Client: Which surface of the BolA protein homolog from Orientia does this 64-residue minibinder cover?

Target: MTSIQEIQDKLSVISPEVMKINDVSPLHKGHIEYLGPKQVSHIHILIISNKFNGMTKVTRHRLINSLLKTEFQNGLHAVSIQALTPSEYTIESGS

Starting binder: QPPSSKYYYQSIYTMIEIIKNGGPEDAREAREYLKEILAEYPDWPDPEIYREAREVLKKLEEEQ

Backbone model:
């Protein structure tokens, strides 16, 4: 069973300055299905790390996908992944 | 243990988003990786996401 905390723990190896993982499973289909809504199935990921310096966005996404390999194999879907350096985040948020 | 098709769906979805929303250099690399993924599994079922990926690549080739 996948939780936000377990996802955060696995991504912590990137040493993020900021990490926000939002459970959007209820919003994806409206409200959570009655039959067992505790498992996280759909997320938005924002992760900001200096370790991404020198990495293309493709490489960053491949890293994140590999860190969460088991979770994605078991049905987790990251609807949005923003993997940025602090500098890139400042430019995108300040523009 | 080998990745399931759900893992590769996530990778395909991510590359499509980079192609659509990324800058030129990121989109180019994402197209190359997407081609690699689709070539590695030539017997993919034709689900909606795999069909979309092939259409994106085809449209980009026509523009070149």
């Amino acid at each position: 069973m996948t939780s936000i905390q377990e996802i955060q723990d696995k991504l912590s190896v990137i040493s993020p300055e900021v990490m926000k993982i939002n459970d959007v499973s209820p919003l994806h289909k409206g409200h959570i299905e009655y039959l067992g809504p505790k498992q996280v199935s759909h997320i938005h990921i924002l992760i900001i790390s200096n370790k991404f310096n020198g990495m293309t966005k493709v490489t960053r996404h491949r890293l994140i996908n590999s860190l969460l390999k088991t979770e994605f194999q078991n049905g987790l879907h990251a609807v949005s992944i923003q993997a940025l350096t602090p500098s890139e985040y400042t430019i995108e948020s300040g523009s | 243990q080998p990745p399931s098709s759900k893992y590769y769906y996530q990778s395909i979805y991510t590359m499509i988003e980079i192609i659509k929303n990324g800058g030129p250099e990121d989109a180019r690399e994402a197209r190359e990786y997407l081609k690699e993924i689709l070539a590695e599994y030539p017997d993919w079922p034709d689900p909606e996401i795999y069909r979309e990926a092939r259409e994106v690549l085809k449209k980009l080739e026509e523009e070149q």

Consultant: Two binder helices cover the target's helical face from Lys57 to Phe72, the neighboring Thr56 and His77, and a strand at Ala78 and Val79. All structures and binding outcomes here are computed, not measured.

Client: Each round edits the best design so far. First come Met15→Ala, Glu29→Leu and Tyr33→Asp. All three original residues touch target Val58; Glu29 also hydrogen-bonds to target Thr56, and Tyr33 meets target Arg62. Better, worse or tie?

Consultant: Far worse, by prediction, with no reliable pose. Stripping cover from the nonpolar Val58 may contribute.

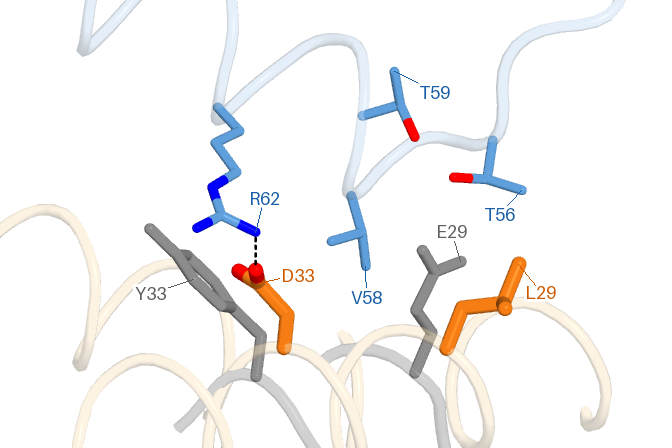
Glu29→Leu and Tyr33→Asp near target Thr56, Val58 and Arg62, with old side chains gray, new ones orange and target residues blue. Here and below, any dashes link polar atoms that lie close in one sampled model; the text follows the consensus of the predictions, so the two can differ.

Client: Next are Lys6→Arg, Ile18→His, Glu29→Lys and Tyr33→Glu. Lys6 touches target Gln73, and Ile18 nestles among target Lys57, Val58 and His61. These would impair recognition. True?

Consultant: True, predicted recognition suffers greatly. No clear placement emerges; a more polar position 18 or reversed charge at 29 might suit this patch poorly.

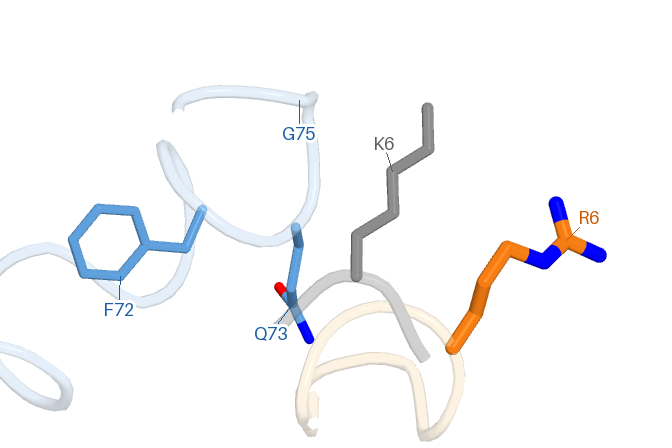
Lys6→Arg, overlaid on the earlier pose, near target Phe72 and Gln73.

Client: Tell me what Gln1→Arg, Tyr7→Trp, Ile18→Leu and Tyr33→Phe do to affinity. Gln1 has no lasting contact; Tyr7, in the first helix, lies against target Asn65, Lys69 and Phe72.

Consultant: They lower predicted affinity and leave the pose uncertain. The interface edits keep similar chemistry, so exact shape may matter.

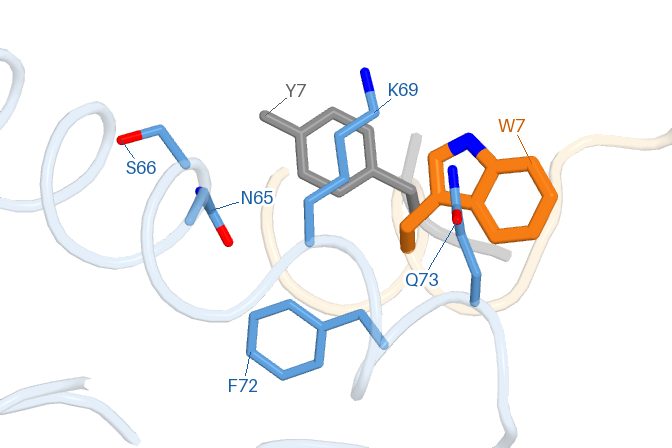
Tyr7→Trp near target Asn65, Lys69 and Phe72.

Client: How would you tag Pro3→Val, Tyr7→Gln and Asp26→Asn? Pro3 grazes target Gln73; Asp26, in the second helix, hydrogen-bonds to target Lys57's backbone.

Consultant: Far worse, as modelled, without a dependable pose. Losing an aromatic ring, or a negative charge beside that lysine, could be responsible.

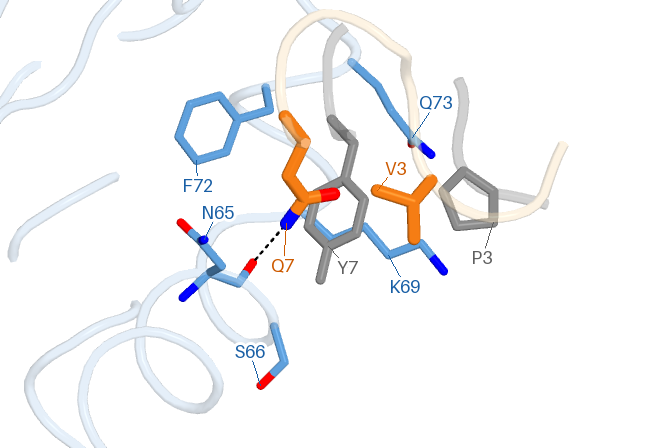
Tyr7→Gln and Pro3→Val near target Lys69, Phe72 and Gln73.

Client: Tyr7→Phe removes a hydroxyl, and Thr14→Ser removes a methyl from a residue touching target His61. Would that impair recognition?

Consultant: No, predicted recognition improves, and both edits carry forward. Phe7 rests against target Asn65, Ser66 and Lys69, while Ser14 hydrogen-bonds to target His61 and Asn65. Binder Gln10 trades bonds to target His77 and Ala78 for one to Asn65, and binder Lys6 shifts to target Phe72. Serine may position its hydroxyl more freely, though neither edit is isolated.

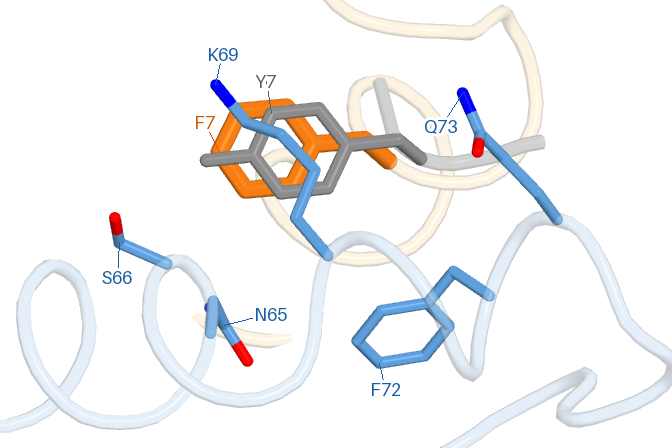
Tyr7→Phe near target Asn65, Ser66 and Lys69.

Client: What do Ser4→Arg and Gln10→Met do to affinity? Ser4 now lacks a stable contact; Gln10 touches target Phe72 and hydrogen-bonds to target Asn65 and Val79's backbone.

Consultant: Predicted affinity falls sharply, and the placement is unclear. Methionine lacks the amide that bridges the target's helix and strand, a plausible cause.

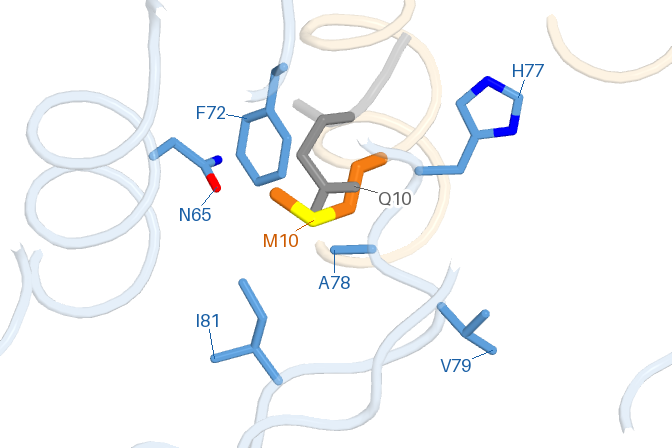
Gln10→Met near target Asn65, Phe72 and Val79.

Client: Tag Gln1→Ser, Pro3→Gly, Tyr9→Asn and Ser11→Glu. Of the old residues, only Ser11 reaches the target, brushing Asn65.

Consultant: Better in the prediction, so all four stay. Glu11 forms a salt bridge with target Arg62 and a hydrogen bond with Asn65, while Gly3's backbone bonds to target Gln73. These added polar links may explain the gain; Ser1 and Asn9 make no lasting contact.

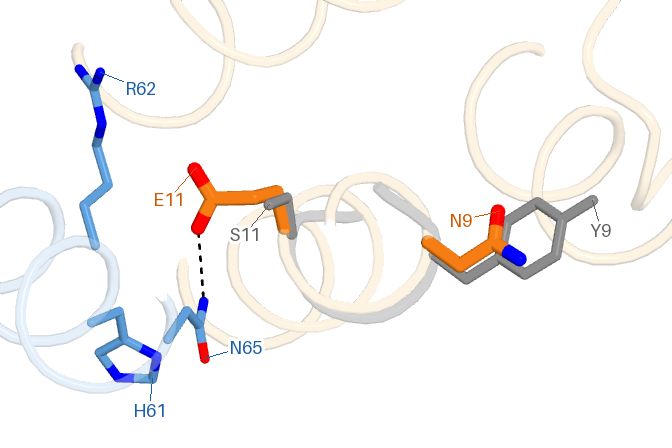
Ser11→Glu and Tyr9→Asn, with target His61, Arg62 and Asn65.

Client: Ser14→Leu, Asp26→Trp and Glu29→Leu replace hydrogen-bond partners of target His61, Asn65, Lys57 and Thr56. Recognition would suffer. True?

Consultant: True, severely, in the prediction. No trustworthy pose remains, perhaps because bulky, greasy side chains cannot reproduce those bonds.

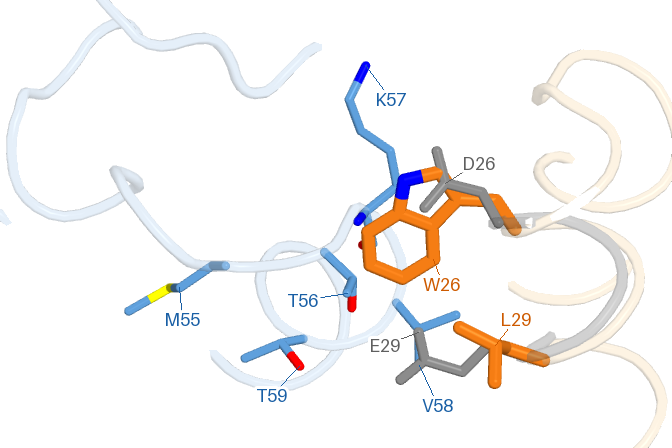
Asp26→Trp and Glu29→Leu, overlaid on the earlier pose, near target Thr56, Lys57 and Val58.

Client: What happens to affinity with Phe7→His, Tyr13→Val, Asp26→Trp and Tyr33→Asp? Tyr13 lies along target Val79 and Ser80, and Tyr33 against target Arg62.

Consultant: It is expected to drop steeply. The pose is unresolved, but changing three aromatic contacts probably sacrifices packing.

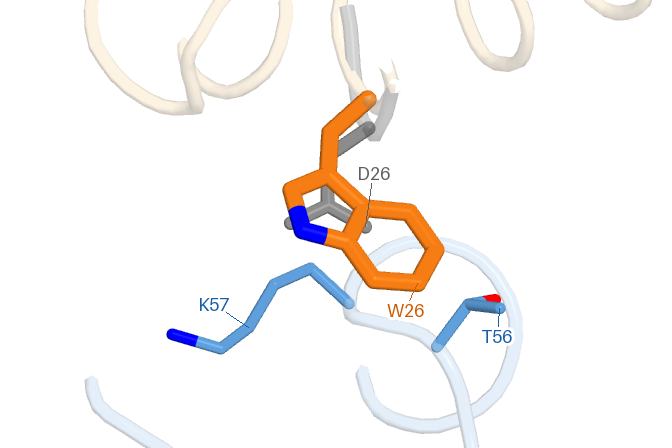
Asp26→Trp, overlaid on the earlier pose, near target Thr56 and Lys57.

Client: Glu11→Ser and Met15→Asp change the partners of target Arg62 and Val58, respectively. Better, worse or tie?

Consultant: Worse, as computed. Asp15 takes over the salt bridge to Arg62, Ser11 only skims the target, and binder Gly3 loses its bond. The relocated charge apparently cannot make up for methionine's packing and glutamate's bond to target Asn65.

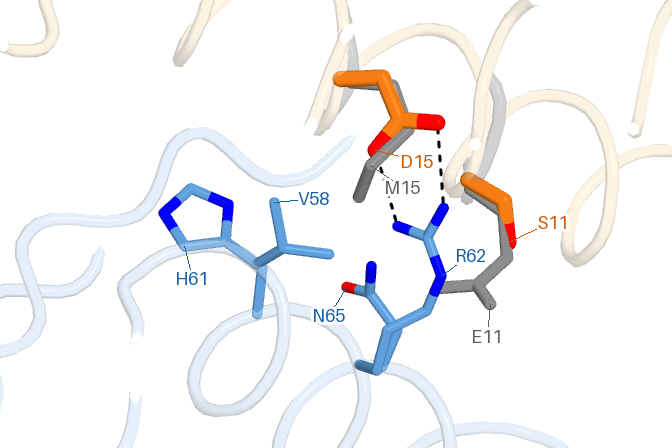
Glu11→Ser and Met15→Asp near target Val58, Arg62 and Asn65.

Client: Lys6→Phe, Phe7→Gly and Asp26→Tyr alter residues touching target Phe72, Lys69 and Lys57, respectively. Is recognition impaired?

Consultant: Yes, predicted recognition is much poorer. Phe6 still meets Phe72, but Gly7 loses contact, and Tyr26 leans on target Thr56 and Lys57 without the backbone bond. Binder Glu11's salt bridge also goes. Removing the ring at 7 likely contributes.

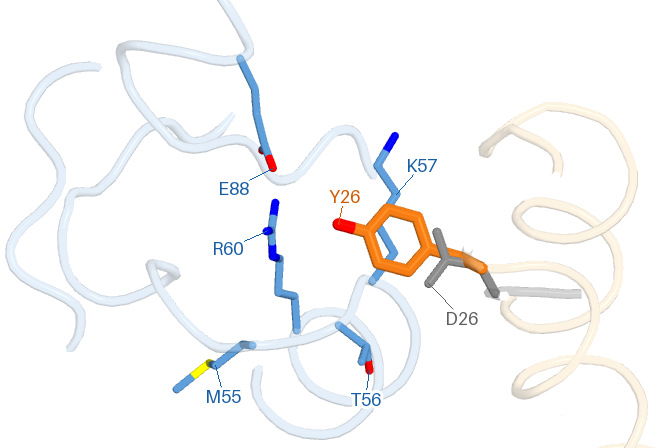
Asp26→Tyr near target Thr56 and Lys57.

Client: Tell me how Gln10→Phe, Glu11→Tyr, Tyr13→Trp and Tyr33→Ala affect affinity. The old residues span target Arg62, Asn65 and Val79.

Consultant: They greatly reduce modelled affinity, leaving no convincing pose. Large rings may disrupt the hydrogen bonds around Asn65.

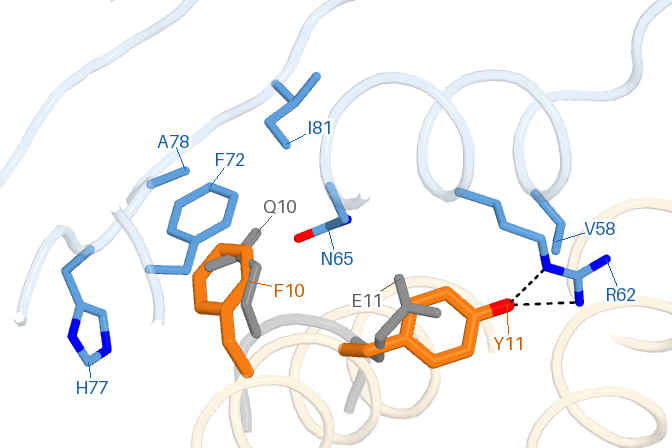
Gln10→Phe and Glu11→Tyr near target Arg62, Asn65 and Phe72.

Client: Your tag for Gln10→Met, Ile18→Trp, Asp26→Gly and Glu29→Asp? Gln10 bonds to target Asn65 and Val79; the others cover target Thr56 through Val58.

Consultant: Far worse, by prediction, with no settled arrangement. The amide at 10 is missing again, and tryptophan may crowd isoleucine's site.

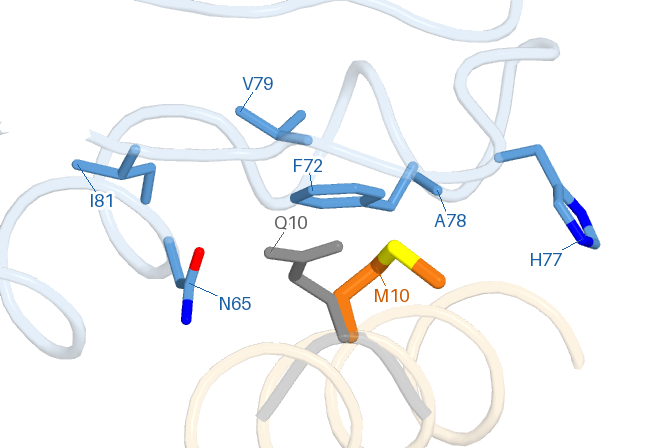
Gln10→Met, overlaid on the earlier pose, near target Asn65, Phe72 and Val79.

Client: Ser4→Phe, Pro45→Ile and Leu60→Ala sit in the first helix, a loop and the third helix, all at positions without sustained target contact. They would impair recognition. True?

Consultant: Not true; predicted recognition improves, and all three are kept. The new residues also stay off the target, while binder Gly3's bond and Glu11's salt bridge disappear. The contacts don't explain this gain.

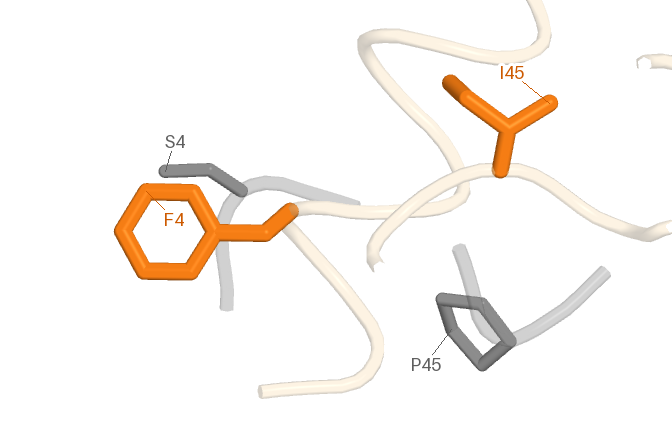
Ser4→Phe and Pro45→Ile, with no target residue close enough to draw.

Client: What do Tyr8→Ile, Lys59→Arg and Glu63→Ala do to affinity? These helical positions also lie outside the interface.

Consultant: They leave predicted affinity about unchanged and are not adopted. The replacements gain no contacts, which may be why.

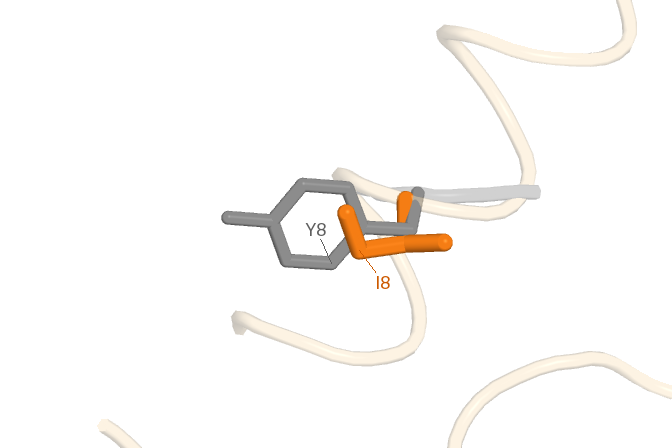
Tyr8→Ile, with no target residue near enough to show.

Client: Tag Gln10→Thr and Glu11→Ile. Both old residues hydrogen-bond to target Asn65.

Consultant: Far worse, as modelled. Thr10 retains only target Phe72, Ile11 touches Asn65 without bonding, and binder Lys6 leaves Phe72. Threonine is probably too short to bridge helix and strand, and isoleucine's side chain cannot hydrogen-bond.

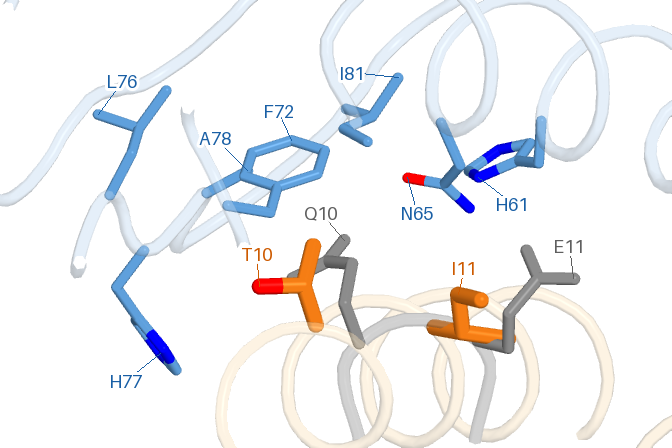
Gln10→Thr and Glu11→Ile near target Asn65 and Phe72.

Client: Consider Gly3→Leu, Ser14→Asp, Ile18→Val and Tyr33→Ile. Gly3 has no regular partner, Ser14 and Ile18 touch target His61, and Tyr33 now hydrogen-bonds to target Arg62. Would recognition suffer?

Consultant: Yes, the predicted loss is large and the pose indeterminate. Aspartate may fit serine's site poorly, while smaller residues at 18 and 33 could loosen packing.

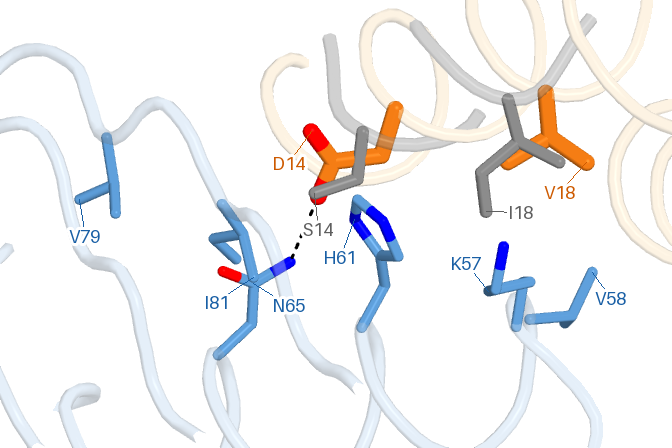
Ser14→Asp and Ile18→Val near target Val58, His61 and Asn65.

Client: Which design comes out best overall?

Consultant: The one carrying Gln1→Ser, Pro3→Gly, Ser4→Phe, Tyr7→Phe, Tyr9→Asn, Ser11→Glu, Thr14→Ser, Pro45→Ile and Leu60→Ala. It is predicted to bind far better than the start, with a confidently modelled interface.

Final binder: SPGFSKFYNQEIYSMIEIIKNGGPEDAREAREYLKEILAEYPDWIDPEIYREAREVLKKAEEEQ

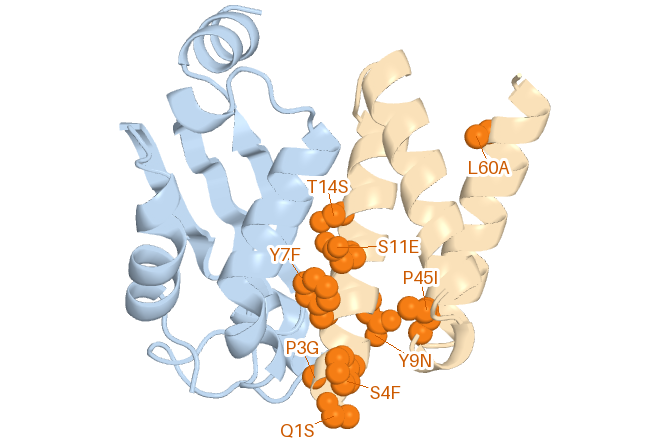
The whole final complex, with the target pale blue, the binder pale orange and side chains that differ from the start as orange spheres.

Client: What does this target want from a binder?

Consultant: The predictions favor a polar center, where binder Gln10, Glu11 and a small Ser14 all hydrogen-bond to target Asn65. Gln10 also reaches target Val79's backbone, and Ser14 target His61. A salt bridge to target Arg62 appears optional.

Around that center, they favor aromatic or nonpolar packing: binder Phe7 against target Ser66 and Lys69, binder Tyr13 against target Val79, and binder Met15 and Ile18 over target Val58. In the binder's second helix, acidic Asp26 and Glu29 bond to target Lys57 and Thr56, and Tyr33 meets target Arg62.

They disfavor replacing those hydrogen-bonding residues with greasy ones, removing the rings, or putting charge at binder position 15. Since the edits always come in groups, each single-position preference remains an inference.